The binder covers a sheet of β-strands on a MORN repeat variant from Helicobacter. This surface is rich in methionine and aromatic side chains, with polar and charged residues in the adjoining loops. The binder, a 68-residue miniprotein, lays its first and third helices and its tail across it. All structures and binding effects described here come from computation, and none from laboratory measurement.

Target sequence: MGKITFKNSDEKGYEAIMKGYYESGKLKTEMTVKNDCLDGIAKEYYESGKLKMEGSYKDCGRDGVMKIYYESGNVKNELTASEDGQYDDKFYTEDGNLLGVVRYNGKAIESVKCAKKKLNDKEAKEIREKFIQLKLRQQDDEHDFIKKHCK

Starting binder: SRLERLAEVFADLIERIEEADVEDEEEVERLKQEFVRALRRVDPEVPERRAEILFDSIFFFLSQRIGQ

This is the structural model for those sequences.
């Protein structure tokens, strides 16, 4: 269930904090909306209270680095903007080792690269195509995919 | 009040997204259009495009979809 708290409001605009909760009553999500757009820090928590995900928004656009964490507190994914409207999604092991990087241009997957091995052109095309199929099936095993294919 | 109606719109959105089948693009598009209409009913001066962008940003964050 969501709870909305208004921090500021007047005849010209508003600022609201949106919070979502687990059935246990523990905080799950927190987002800030300013004048009908996400603006500020957005966070998601594990039920344990540990930070699961954080990102920054400016006028509904992602601003800066978005991070997803293992419950241990180590970074699981790090999403950074690159030039020309592209961004990179870095995949890490729980021990903190980089597994690979997926580069996006909008919704399109431009490349999948492994951290510990160089893929030849055939391998690079194959892993990218398989990752696209994984995404089309909307499966939540992207991390296992990168780990398996970049081994 | 206006703030109470805004709160209801956002709370409903959070619940609907958490229950939605994110693989069903037609369901997601329907939720989007319902949200846009509900938001603009409370705040008529909000441009349709801005309300659509707001939905997209909330949806992608809550559904943890990458690639936006």

Every substitution is made in the binder and judged against the working design, the best so far, which is initially the starting sequence.

## Trial 1: Positions 10, 18 and 23

Phe10Leu, Glu18Arg and Glu23Ser come together. Phe10 lies in helix 1 against target Ile4, Tyr14 and Met18, Glu18 grazes target Lys28, and loop residue Glu23 meets target Gln138. The variant ranks level with the working design and is not kept. Leucine retains target Ile4 and Met18, apparently enough nonpolar contact here, while arginine brings a like charge near Lys28 and serine only brushes Gln138.

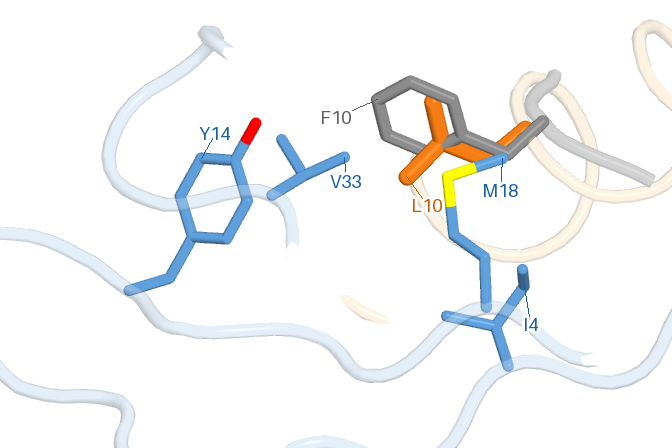
Phe10Leu beside target Ile4, Tyr14, Met18 and Val33, with the old side chain gray, the new one orange and target residues blue. In every panel, a dashed line is a polar contact in that particular model; only those that persist from model to model count as bonds in the text.

## Trial 2: Position 43

Asp43Pro replaces a loop aspartate that sits close to another negative charge, target Asp36. The substitution is predicted to be harmless but no improvement, and is set aside. Proline makes no lasting target contact, so removing the repulsion seems insufficient by itself.

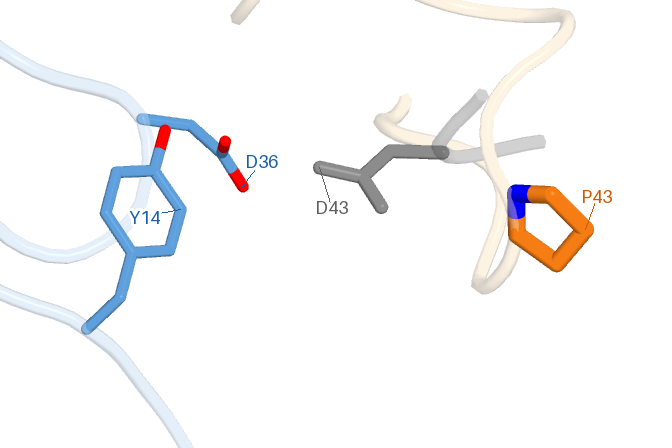
Asp43Pro near target Tyr14 and Asp36.

## Trial 3: Positions 62, 67 and 68

Leu62Phe alters a helix 3 residue resting on target Thr29 and Met31. Gly67Arg and Gln68Asn alter the tail, where the glycine backbone hydrogen-bonds to target Tyr87 and the glutamine skims target Gly106 and Lys107. There is no predicted gain or loss, and the working design stands. Phe62 keeps the leucine's partners, and Asn68 grazes target Lys76. Arg67 trades the backbone bond for salt bridges to target Asp89 and Glu142 but approaches target Lys135, so gains and costs may cancel.

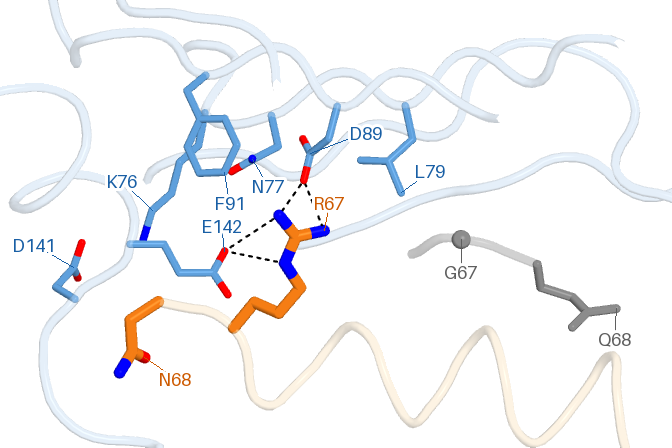
Gly67Arg and Gln68Asn near target Lys76, Asp89 and Glu142, with the old binder laid onto the new pose.

## Trial 4: Positions 14, 23 and 68

Ile14Phe enlarges a helix 1 residue touching target Met18. It comes with Glu23Thr, beside target Gln138, and Gln68Ser, near target Gly106 and Lys107. The modelled interaction is essentially unchanged, and none is retained. The ring adds target Gly2, Gly20 and Met31, threonine keeps Gln138, and serine has no stable partner. The glycines probably leave room for a ring, though filling it brings no evident benefit in this combination.

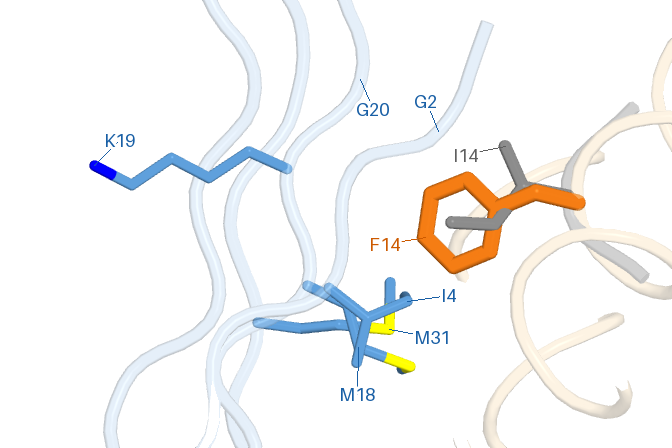
Ile14Phe among target Gly2, Met18, Gly20 and Met31.

## Trial 5: Position 11

Ala11Leu extends a helix 1 side chain that only just reaches target Gly2 and Ile4. The ranking holds steady, and alanine stays. Leucine lies against target Gly2, Lys3 and Ile4, but binder Leu62 loses target Thr29, which may offset the added contact.

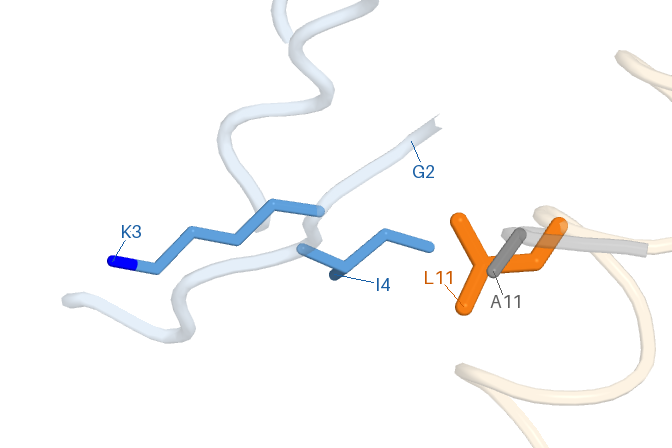
Ala11Leu beside target Gly2, Lys3 and Ile4.

## Trial 6: Position 62

Leu62Phe now appears alone, over target Thr29 and Met31. It ranks lower and is dropped. The ring touches the same residues, so the contacts do not explain the loss. Its bulk may fit less well, a cost that the tail substitutions could have masked in trial 3.

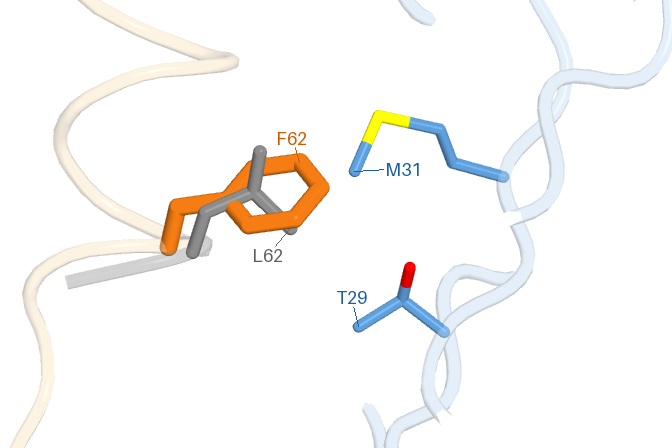
Leu62Phe against target Thr29 and Met31.

## Trial 7: Position 46

Val46Tyr puts an aromatic residue in the loop where valine leans on target Asp36. The result is a predicted loss, so valine remains. Tyrosine keeps the contact and adds a hydrogen bond to Asp36, while binder Asp43 no longer lies close to that charge. These changes look favorable and leave the outcome unexplained.

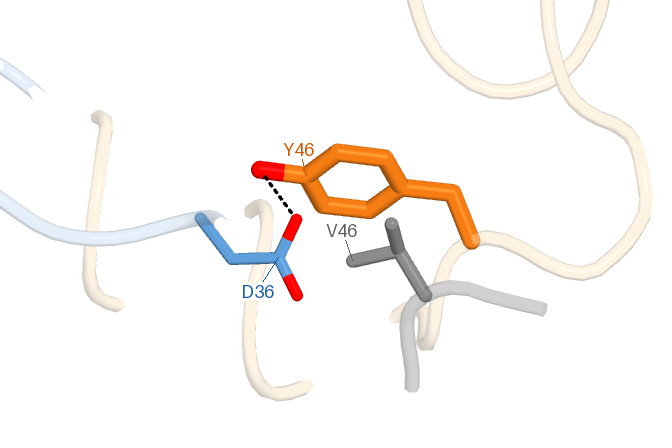
Val46Tyr beside target Asp36.

## Trial 8: Positions 10, 61 and 64

Phe10Met, Phe61Met and Gln64Leu are combined. Phe10 covers target Ile4, Tyr14 and Met18. Phe61, in helix 3, nestles among target Met31, Ala42, Lys43, Met53, Tyr57 and Met66, while Gln64 hydrogen-bonds to target Glu44 and touches Met53. The set is predicted to be harmless, without earning a place. Met10 gives up target Tyr14, and Met61 gives up target Lys43 and Met66. Leu64 replaces the hydrogen bond with packing against target Glu44 and Lys52. Flexible methionines plausibly preserve the essential nonpolar contact.

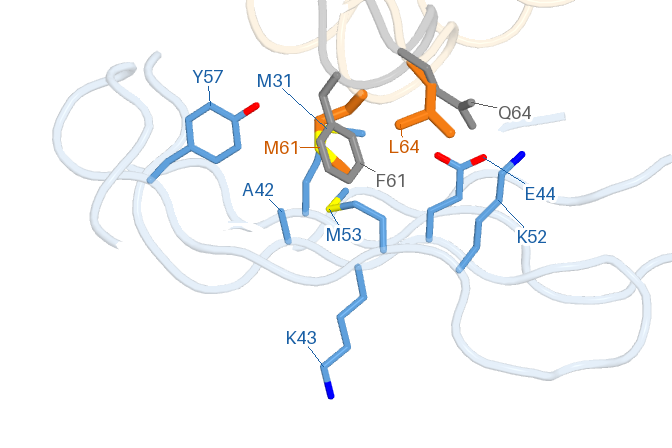
Phe61Met and Gln64Leu among target Met31, Ala42, Glu44, Met53 and Tyr57.

## Trial 9: Positions 14, 18 and 54

Ile14Phe and Glu18Leu change helix 1 beside target Met18 and Lys28, respectively. Leu54Pro changes helix 3 where it meets target Asp36, Cys37 and Cys60. The modelled interaction gets weaker, and the set is discarded. Phe14 spreads toward the target's glycines and Leu18 rests on Lys28, but Pro54 loses Cys37, and binder Phe10 leaves target Ile4 and Tyr14. Proline, which disrupts helical hydrogen bonding, is the likeliest cause, though it is not isolated here.

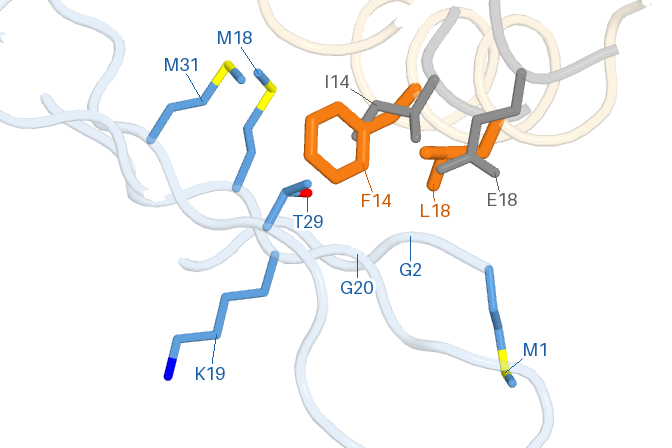
Ile14Phe and Glu18Leu near target Gly2, Met18, Gly20 and Met31.

## Trial 10: Positions 6, 46 and 62

Leu6Glu replaces a helix 1 leucine lying against target Phe6 and Tyr14. Val46His and Leu62Val accompany it, at the contacts with target Asp36 and with target Thr29 and Met31. A large predicted loss rules the set out. Glu6 hydrogen-bonds to Tyr14 but abandons Phe6 and approaches the like-charged Asp36. His46 retains Asp36, while Val62 scarcely reaches Met31. Charge repulsion and lost nonpolar contact may both contribute.

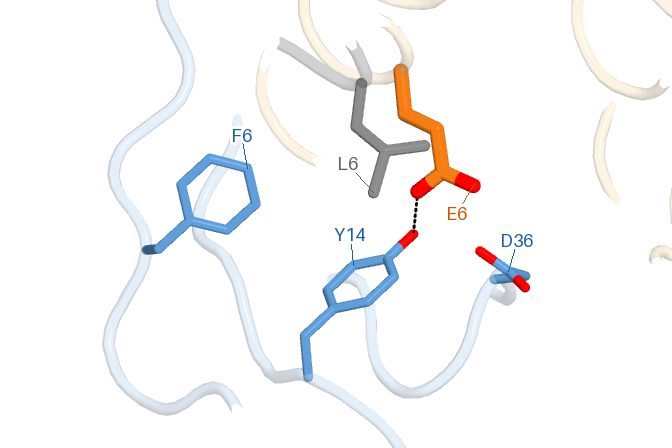
Leu6Glu near target Phe6, Tyr14 and Asp36.

## Trial 11: Positions 6, 23 and 58

Leu6Met and Glu23Ile alter the contacts with target Phe6 and Tyr14 and with target Gln138. Ile58Tyr alters a helix 3 residue seated on target Met18, Met31 and Leu38. This variant ranks far lower and is not adopted. Met6 loses Phe6, Ile23 finds no regular partner, and Tyr58 loses Leu38. Binder Leu3, Phe10 and Leu62 also shed contacts, suggesting that the bulky tyrosine may unsettle both helices, although the blame cannot be apportioned.

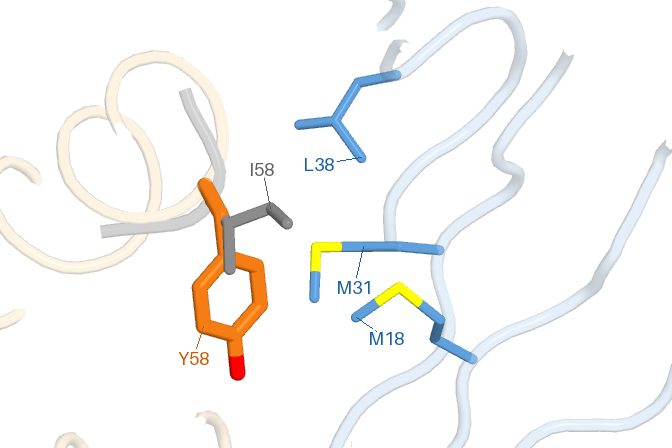
Ile58Tyr against target Met18, Met31 and Leu38.

## Trial 12: Position 54

Leu54Pro is tried alone, removing the leucine that meets target Asp36, Cys37 and Cys60. It is predicted to be very harmful and is rejected. The binder can no longer be placed reliably on the target, so new contacts cannot be read. A distorted helix 3 would fit both this result and the milder loss in trial 9.

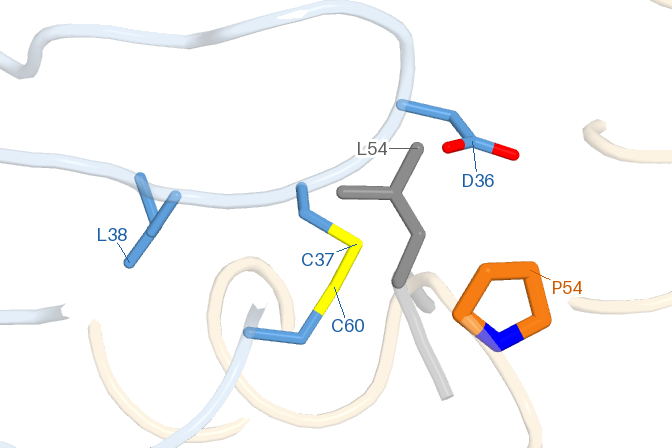
Leu54Pro with target Asp36, Cys37, Leu38 and Cys60.

## Trial 13: Positions 3, 53 and 66

Leu3Asn, Ile53Lys and Ile66Phe span the interface. Leu3, in helix 1, touches target Phe6 and Ser9, Ile53 in helix 3 touches target Cys60, and Ile66 in the tail touches target Leu79 and Asp89. The variant ranks higher and becomes the working design. Asn3 keeps Phe6 and hydrogen-bonds to Ser9, and Lys53 keeps Cys60. Phe66 lies against Leu79 and target Tyr87, also bonding to the latter through its backbone. Any of these could help, and lysine may also suit the acidic neighborhood of target Asp59.

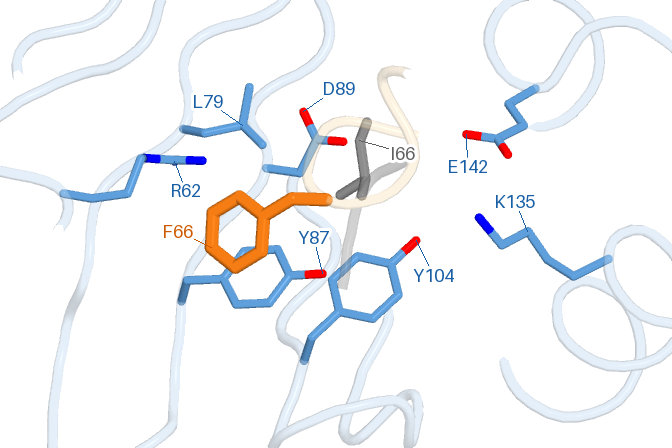
Ile66Phe near target Leu79, Tyr87 and Asp89.

## Trial 14: Position 53

Lys53Gly removes the side chain resting on target Cys60. The modelled interaction weakens, so lysine stays. Glycine makes no sustained contact, binder Arg50 loses its salt bridge to target Asp59, and binder Leu54 loses Cys60. Both the missing side chain and glycine's poor helix propensity could loosen this stretch.

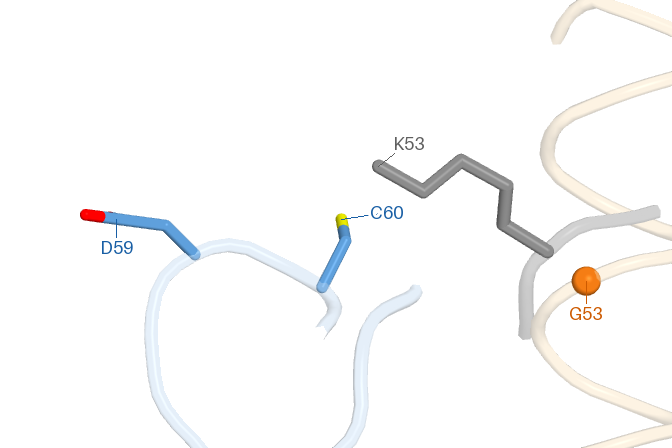
Lys53Gly beside target Asp59 and Cys60.

## Trial 15: Position 43

Asp43Arg reverses the charge of the loop residue near target Asp36. It is predicted to be helpful and joins the working design. Arginine forms a salt bridge with Asp36 and lies along target Tyr14. Since proline gave no gain on the earlier background, the benefit probably comes from these new interactions more than from relief of repulsion.

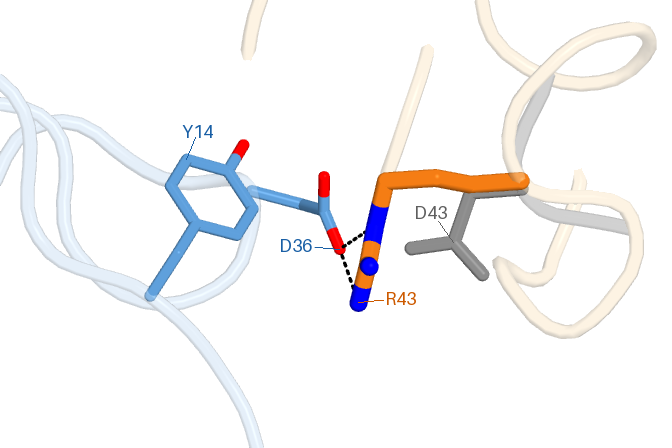
Asp43Arg with target Tyr14 and Asp36.

## Trial 16: Positions 3, 6 and 54

Asn3Val, Leu6Phe and Leu54Met are made together. Asn3 bonds to target Ser9 and touches target Phe6, Leu6 meets target Phe6 and Tyr14, and Leu54 meets target Asp36, Cys37 and Cys60. The design ranks lower and is passed over. Valine loses the hydrogen bond, the new phenylalanine keeps the leucine's partners, and methionine exchanges Cys60 for target Val33. Either lost contact might matter.

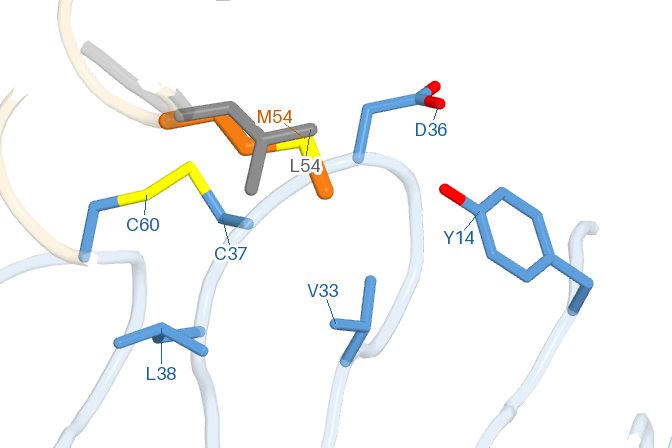
Leu54Met among target Val33, Asp36, Cys37 and Cys60.

## Trial 17: Positions 53, 54 and 58

Lys53Glu, Leu54Asn and Ile58Met all fall in helix 3. Lys53 touches target Cys60, Leu54 touches target Asp36, Cys37 and Cys60, and Ile58 now touches target Met18 and Leu38. The outcome is a predicted loss, and none is carried forward. The old contacts persist, Asn54 bonds to the backbone of Asp36 and Leu38, and Met58 adds target Met31. Burying a polar amide, or placing glutamate near the target's acidic loops, may cost more than these additions repay.

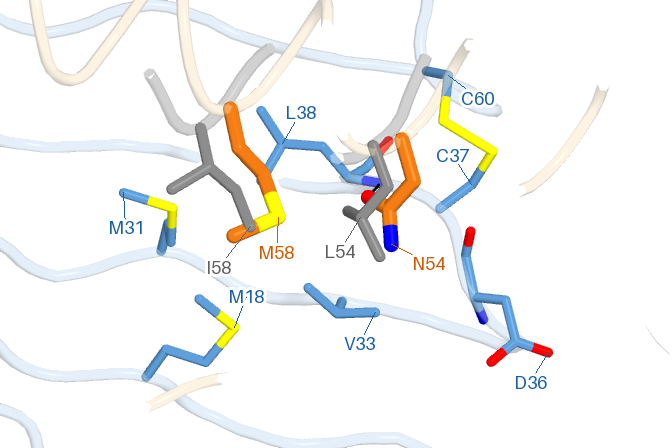
Leu54Asn and Ile58Met among target Met18, Met31, Asp36, Leu38 and Cys60.

## Trial 18: Positions 3, 14 and 66

Asn3Leu and Phe66Ile restore starting residues, alongside Ile14Leu. Asn3 contacts target Phe6 and Ser9, and Ile14 contacts target Gly2 and Met18. In the current model, Phe66 sits among target Met53, Met66, Ile68 and Leu79. The ranking is much the same, and the working design is retained. Leu3 touches Phe6 and Ser9, Leu14 keeps Met18, and Ile66 meets target Leu79, Tyr87 and Tyr104. This hints that Lys53 mattered in trial 13, although the accompanying changes prevent firm credit.

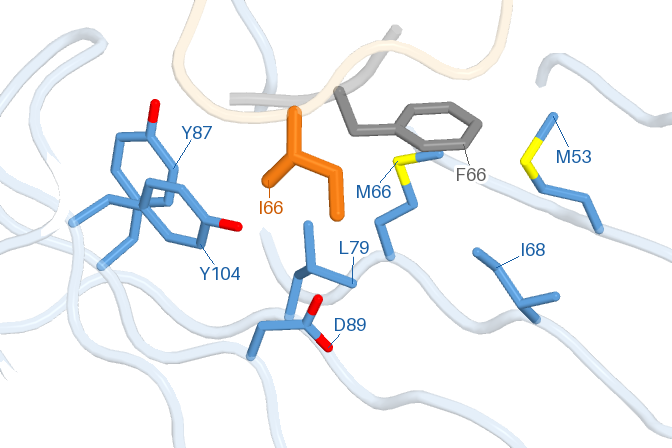
Phe66Ile among target Met53, Met66, Leu79, Tyr87 and Tyr104.

## What the target asks of a binder

The best design is that of trial 15, carrying Leu3Asn, Asp43Arg, Ile53Lys and Ile66Phe. It ranks above the start, and its interface is predicted with confidence.

Final binder: SRNERLAEVFADLIERIEEADVEDEEEVERLKQEFVRALRRVRPEVPERRAEKLFDSIFFFLSQRFGQ

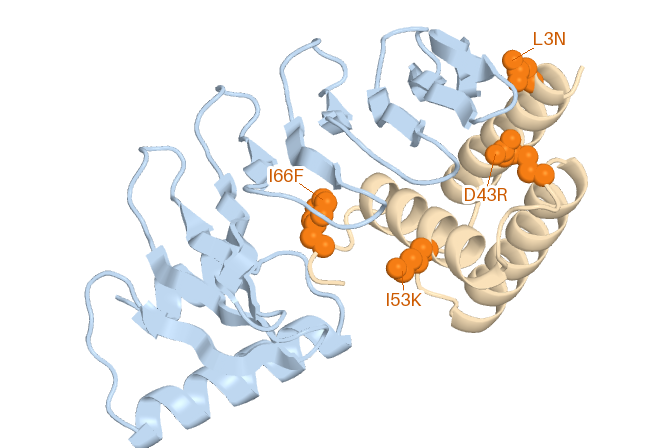
The whole final complex, with the target pale blue, the binder pale orange and side chains that differ from the start as orange spheres.

The predictions favor a nonpolar center over the target's methionine-rich strands, supplied by binder positions 6, 10, 14, 54, 58, 61 and 62. Leucine at 6, 54 and 62 and isoleucine at 58 are the best-supported choices, though evidence at 6 and 58 comes only from combined substitutions. Positions 10, 14 and 61 appear to accept other hydrophobic residues, and the tail accommodates phenylalanine or isoleucine at 66.

Along the target's acidic loops, the predictions favor positive side chains. Binder Arg43 pairs with target Asp36 and has the clearest individual support. Binder Arg50, never varied, pairs with target Asp59, and binder Lys53 rests on target Cys60.

The models argue against proline at 54, glycine at 53, tyrosine at 46 and phenylalanine alone at 62, and less directly against added negative charge near the acidic loops. Extra contacts or hydrogen bonds do not in themselves promise a predicted gain.